# A nanobody against a fungal LYR protein, side chain by side chain

The starting design was a nanobody that rested all three CDR loops on a largely helical surface of the Complex 1 LYR protein domain-containing protein from Auriculariopsis ampla. All structures and outcomes here were computed, and none was confirmed by experiment.

Target sequence: MPPMSGLQREVSALYRRALRMAARKDPAKRADWSTFVRYTFRTRAESVGPRDVGAIEYLMRQGRKQLELYEEESVRNCSVTSEMRAWDDAQRRRSPKDPQR

Starting nanobody: QVQLVESGGGSAQPGGSLRLSCAVSGSISGLLYMGWFRQAPGKQRELVARIISDPDIKNYADSVKGRFTISRDNGWNTVYLQSNSLKPEDSAVYYCNVLRLRPNPDDEEDYWGQGTQVTVSS

Predicted complex (target, then binder):
């Protein structure tokens, strides 16, 4: 079992890898893939306590397996649900990183 | 447990079509994907098509792209494979497959049906 700082680095590395996967998709599909990645990481992170190493490791195993599949060249399209889109739109309105400022 | 029952196999002529169905029962908590694999005599089992869960993301083997379409009902109770423009090379036993990721990986995660034969005449 890695220490908490090592596990946090693994989560961050998986997130960056997922964003790179989304960026490599066709331009017309990148927005949907990016919404999917943001939604999935945020909601899964919110579903576990920060000290629950077992639950975090389970989610990491799921994420790695899913990302391996998404990285296949045959995986081109991502259908974002209305729930995911609404969540992502709401986050943009609340984000402190809003480029308007 | 998950139980899978395939149907819709049979014989077809080249260029013909078959629609395969997989009835799915049992718990699918932790679902990663549902899909179809096939195995011809003397060959290894190979992916045909699958739907990766949350959200639905479909992927196909190169050999069937443009000819086969995978789909499902809203509740993941049935998964379909519409197999068009069939070729003799598509002859195989087609298996429905479900992968669930469990908190304890020693629990059963990988489920297979009994298979349905597809035969495309040469």

Residues are numbered sequentially along each chain, without an antibody scheme. In CDR1, Leu32 and Tyr33 leaned on target Leu69. CDR2 set Ile52, Pro55 and Ile57 against a hydrophobic patch that included target Phe36, Leu69 and Tyr70, while its Arg50 paired with target Glu72. CDR3 lay along a more polar stretch, at target Tyr58, Arg61, Gln62 and Lys65.

## CDR2 and the hydrophobic patch

The first variant combined two nanobody substitutions, S53A and R102P. Ser53 had grazed target Gln66 and Tyr70, and Arg102 had made a backbone hydrogen bond to target Arg61. Predicted binding was stronger, making this the current lead. Neither new residue made much contact, but binder Ile52 reached target Val75, and binder Asn59 hydrogen-bonded to the backbone of target Ser74. Either substitution may have helped the loops settle.

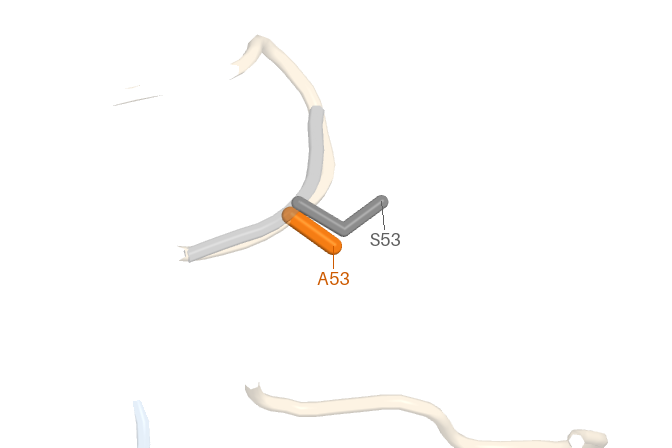
S53A, with the old side chain gray and the new one orange; target residues, blue in close-ups, are too distant to appear here. Throughout, dashed lines are the polar contacts of just the one model drawn; some don't hold up in repeat predictions, and the text doesn't count them.

Next came I52S with P55I. Ile52 had rested on target Leu69, Tyr70 and Val75, and Pro55 on target Phe36 and Met84. The modelled interaction got much weaker. Ile55 kept proline's partners, whereas Ser52 only brushed Tyr70. Lost hydrophobic packing at 52 was a likely cause, though the pair left this unresolved.

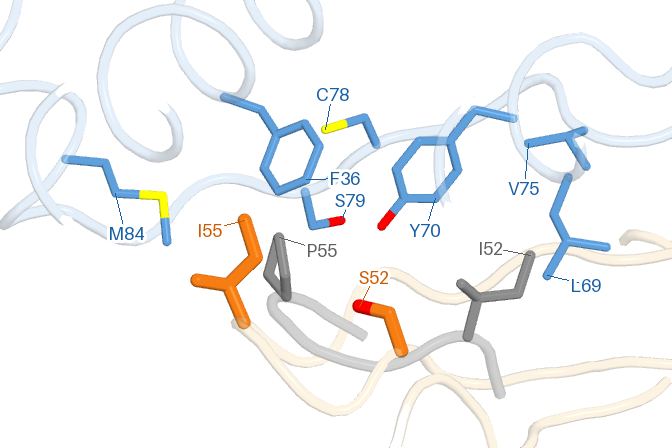
I52S and P55I among target Phe36, Leu69, Tyr70, Val75 and Met84.

R50Y and N59M replaced the arginine paired with target Glu72 and the asparagine bonded to target Ser74. Predicted binding was far weaker, and the nanobody could not be placed reliably. Removing those polar links plausibly loosened it.

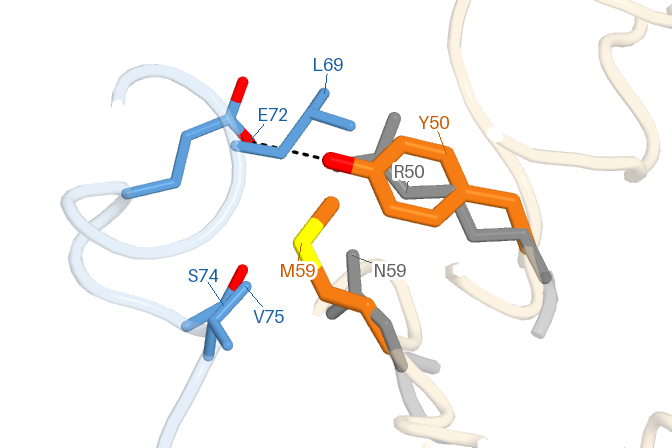
R50Y and N59M beside target Leu69, Glu72, Ser74 and Val75.

A53L enlarged an alanine that had only skimmed target Gln66 and Tyr70. This weakened the modelled interaction. Leucine made the same faint contacts, leaving the decline unexplained.

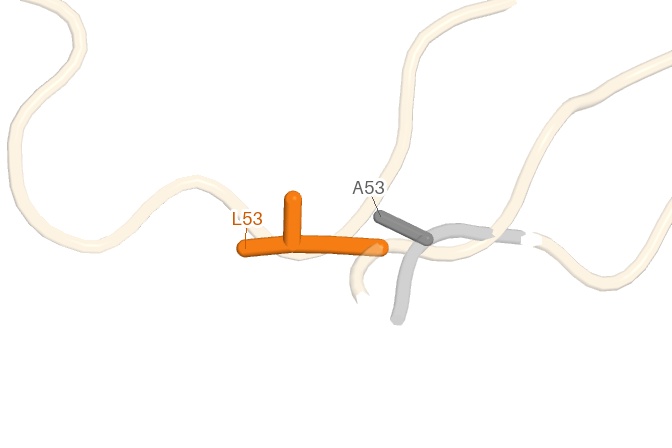
A53L, with no target residue near enough to draw.

R50I and N59L put branched hydrocarbons in place of the partners of target Glu72 and Ser74. Predicted binding was much weaker, with no dependable arrangement of the complex. Neither side chain could form a salt bridge or hydrogen bond, again suggesting that this edge favored polar partners.

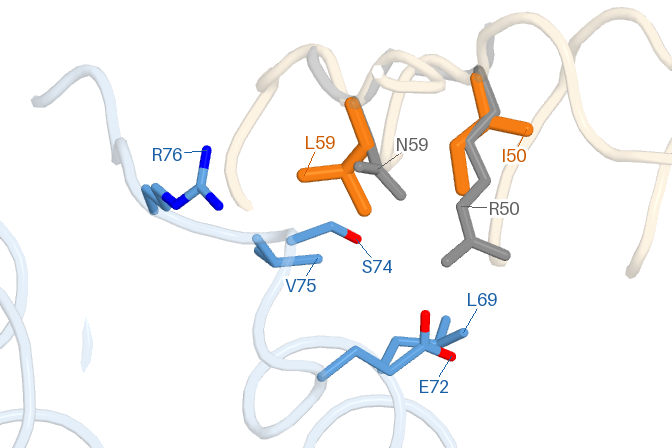
R50I and N59L, laid onto the earlier design's pose, near target Glu72, Ser74 and Val75.

## Across CDR2, CDR3 and CDR1

I57V and L101H changed two loops together. Ile57 had contacted target Trp33, Tyr70 and Cys78, while Leu101 had lain against target Tyr58, Arg61, Gln62 and Lys65. The modelled interaction got much stronger, and the variant became the current lead.

Val57 sat against target Phe36 and Tyr70, and His101 kept leucine's contacts. Backbone hydrogen bonds also appeared from binder Ala53 to target Gln66 and from binder Asp54 to target Arg44. The smaller valine may have let CDR2 reseat, and histidine may have suited its polar neighbors, but their contributions could not be separated.

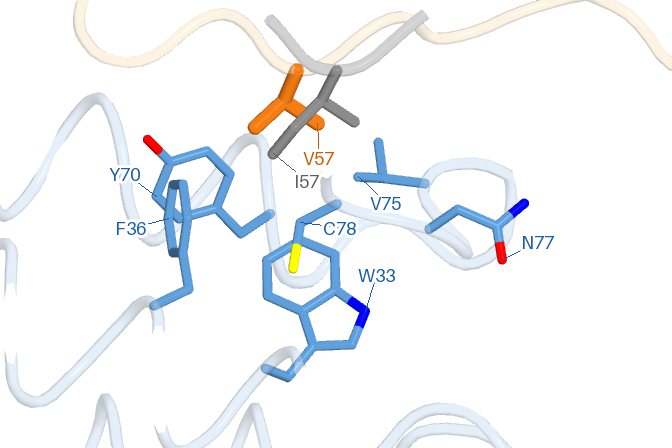
I57V with target Trp33, Phe36, Tyr70 and Cys78.

D56P altered a CDR2 aspartate that had no consistent target partner. Predicted binding was essentially unchanged, so the substitution was not kept. Proline merely grazed target Ser79, as might be expected of a peripheral position.

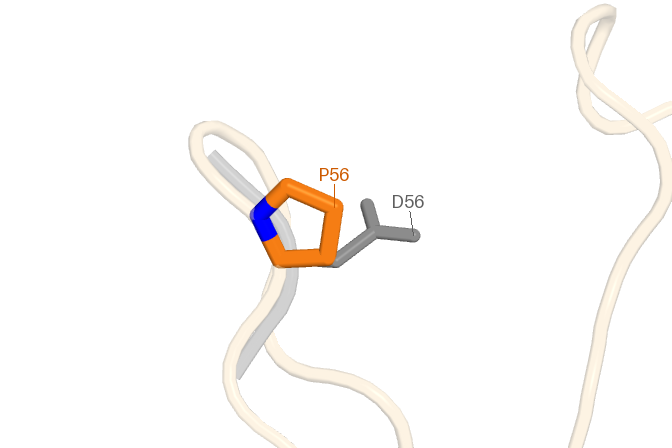
D56P, with no target residue within drawing distance.

In CDR1, L32P replaced a leucine that by then rested on target Lys65. The modelled interaction got far weaker, and no trustworthy pose emerged. Proline restricts the backbone and lacks an amide hydrogen, so it may have distorted the loop as well as removing leucine's contact.

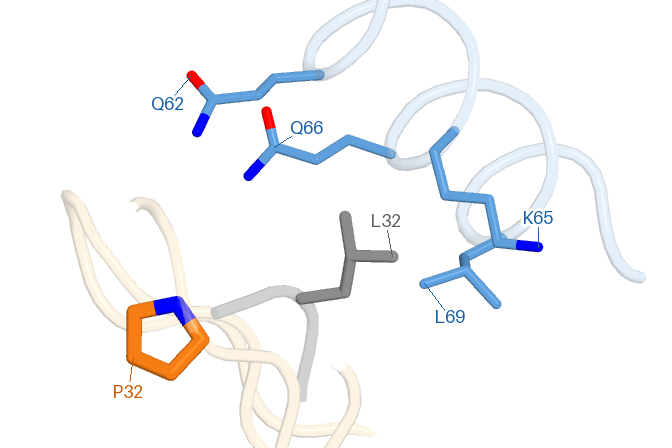
L32P near target Gln62, Lys65, Gln66 and Leu69.

A53F came with H101D. Ala53 had bonded through its backbone to target Gln66, and His101 had touched target Tyr58, Arg61, Gln62 and Lys65. The result was weaker predicted binding. Phe53 kept the backbone bond, and Asp101 formed salt bridges with Arg61 and Lys65 but stayed packed only against the lysine. The new charge pairs may not have repaid the lost packing, although bulk at 53 was also suspect after A53L.

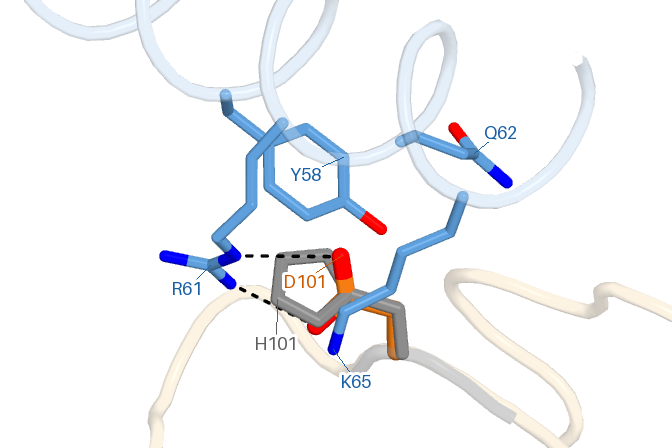
H101D facing target Tyr58, Arg61, Gln62 and Lys65.

## Around target Leu69

Y33D and R50E introduced acids where Tyr33 had covered target Leu69 and Arg50 had paired with target Glu72. Predicted binding was much weaker, and the nanobody's position became uncertain. Charge reversal probably turned attraction to Glu72 into repulsion, while aspartate offered Leu69 little hydrophobic surface.

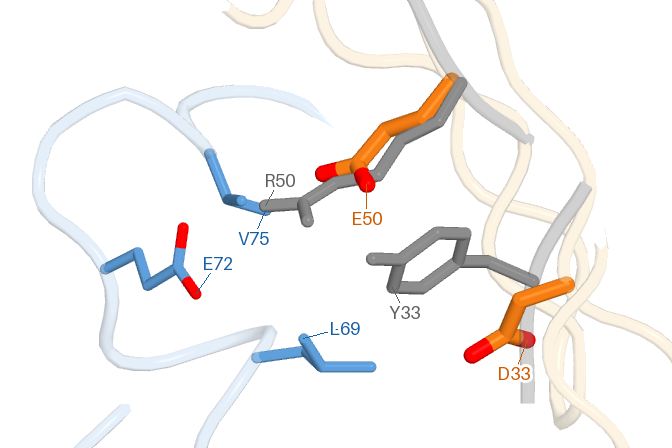
Y33D and R50E, laid onto the earlier design's pose, with target Leu69, Glu72 and Val75.

I52K exchanged the isoleucine on target Leu69 and Tyr70 for lysine. The modelled interaction got far weaker. No reliable complex was predicted, perhaps because burying a charge against this hydrophobic surface was too costly.

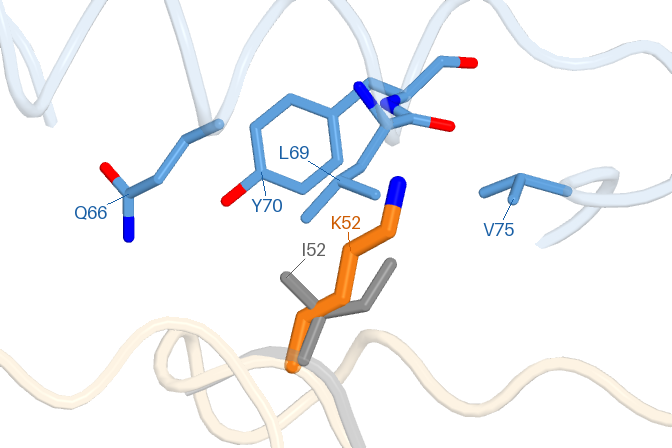
I52K, laid onto the earlier design's pose, beside target Gln66, Leu69, Tyr70 and Val75.

Y33M and H101N removed two rings, the tyrosine on target Leu69 and the histidine on target Tyr58, Arg61, Gln62 and Lys65. Predicted binding came out weaker. Asn101 retained histidine's contacts and added hydrogen bonds to Arg61 and Gln62, but Met33 scarcely reached Leu69. Losing the tyrosine's broad face may have outweighed those gains, though neither substitution was tested alone.

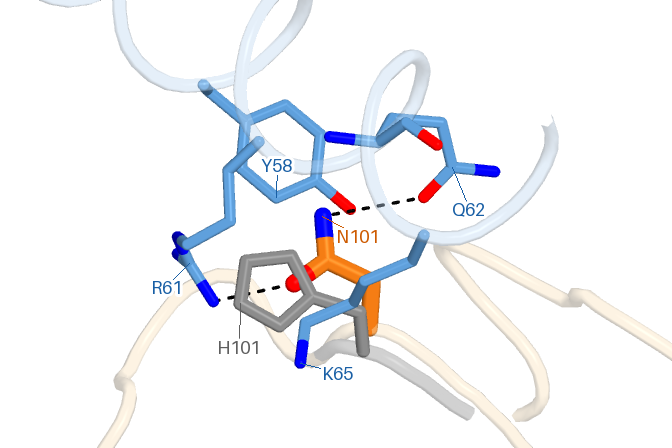
H101N among target Tyr58, Arg61, Gln62 and Lys65.

I52V trimmed one carbon from the side chain lying on target Leu69 and Tyr70. The modelled interaction became much weaker. Valine still touched both, so the contacts alone did not explain the drop. Alongside the serine and lysine variants, it suggested a need for isoleucine's particular size and shape.

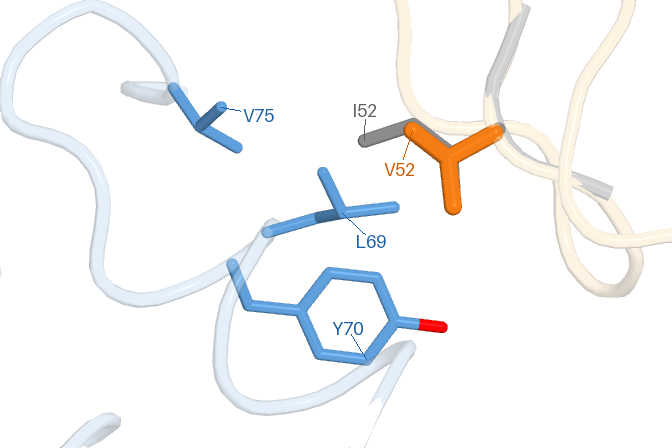
I52V against target Leu69, Tyr70 and Val75.

## Along target Tyr58 to Lys65

G30I and L32H changed CDR1, where Gly30 had lightly touched target Tyr58 and Gln62, and Leu32 had leaned on target Lys65. Predicted binding was far weaker, with no convincing placement for the nanobody. Crowding at 30 or the loss of leucine at 32 could have been responsible.

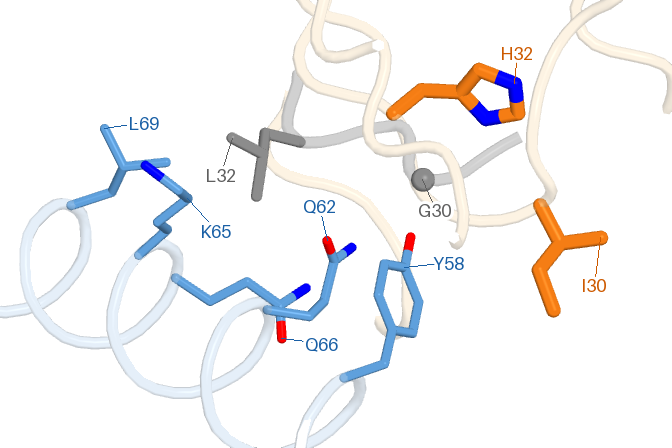
G30I and L32H, laid onto the earlier design's pose, near target Tyr58, Gln62, Lys65 and Leu69.

E109D shortened a CDR3 glutamate that only just reached target Lys65. This made the modelled interaction much weaker. Aspartate had no lasting target contact. The longer acid may have helped through charge attraction or loop shape, but so faint a contact hardly accounted for the loss.

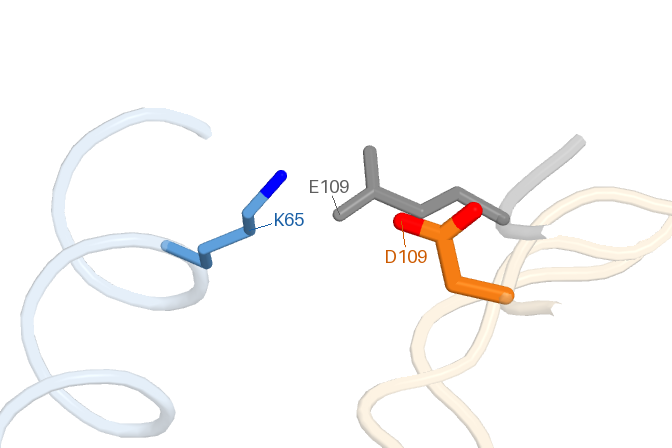
E109D near target Lys65.

G30P was paired with P103A. Gly30 had brushed target Tyr58 and Gln62, and Pro103 had rested on that same tyrosine. Predicted binding was weaker. Ala103 still lay against Tyr58, Pro30 grazed it, and binder Leu32 and His101 even gained contacts. The cost may instead have come from altered backbone flexibility in either loop.

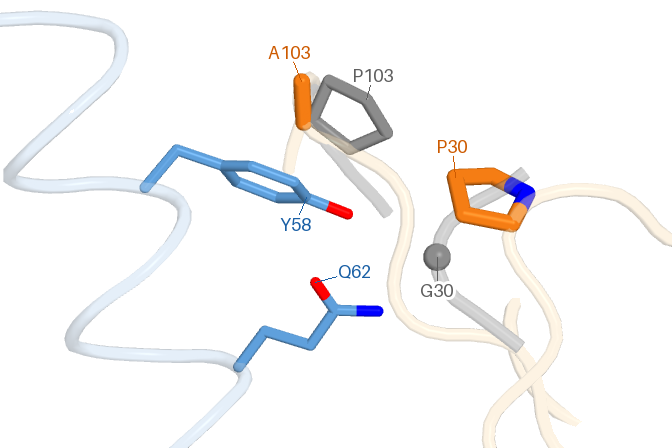
G30P and P103A with target Tyr58 and Gln62.

P105S replaced a CDR3 proline that had made no regular contact with the target. The modelled interaction got stronger, and this variant became the current lead. Ser105 formed a backbone hydrogen bond to target Arg61, as did binder His101 and Pro102, while His101 gave up its backbone bond to target Tyr58. Removing proline's constraint probably let the loop gather around the arginine.

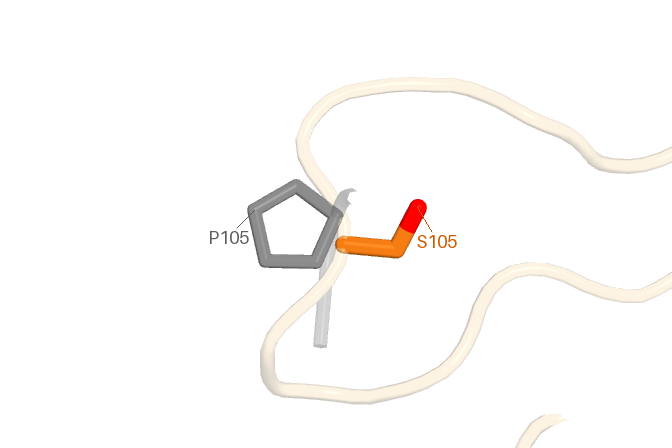
P105S, with no target residue close enough to be shown.

## The whole interface

The best design carried S53A, I57V, L101H, R102P and P105S. Its predicted binding was much stronger than the starting nanobody's, and its interface was modelled with confidence.

Final nanobody: QVQLVESGGGSAQPGGSLRLSCAVSGSISGLLYMGWFRQAPGKQRELVARIIADPDVKNYADSVKGRFTISRDNGWNTVYLQSNSLKPEDSAVYYCNVLRHPPNSDDEEDYWGQGTQVTVSS

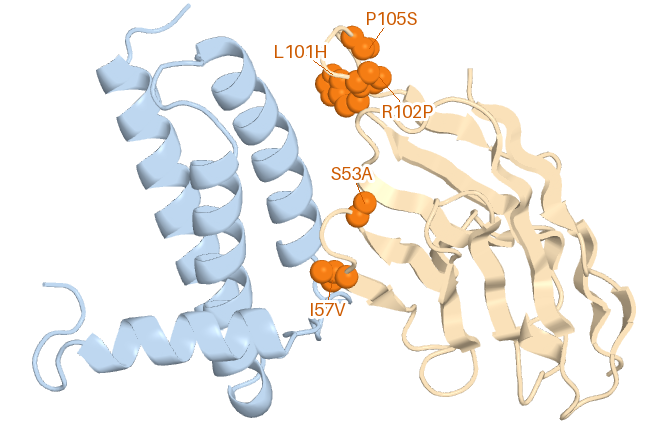
The final complex, with the target pale blue, the nanobody pale orange and side chains that differ from the start as orange spheres.

On the target's hydrophobic patch, the predictions favored closely fitted side chains: binder Ile52 on Leu69 and Tyr70, binder Pro55 and Val57 around Phe36, and binder Tyr33 on Leu69. Nearby, they favored keeping binder Leu32 against target Lys65, and polar binder Arg50 and Asn59 opposite target Glu72 and Ser74. Several of these preferences rested on paired substitutions only.

In CDR3, the predictions favored histidine at 101, a loop able to offer its backbone to target Arg61 with serine at 105, and glutamate's full length at 109. They argued against shortening or charging binder Ile52, adding bulk at 53, putting proline at 32, or stripping the polar pair at 50 and 59. Extra salt bridges or hydrogen bonds did not strengthen predicted binding in the variants that also gave up packing at 33 or 101.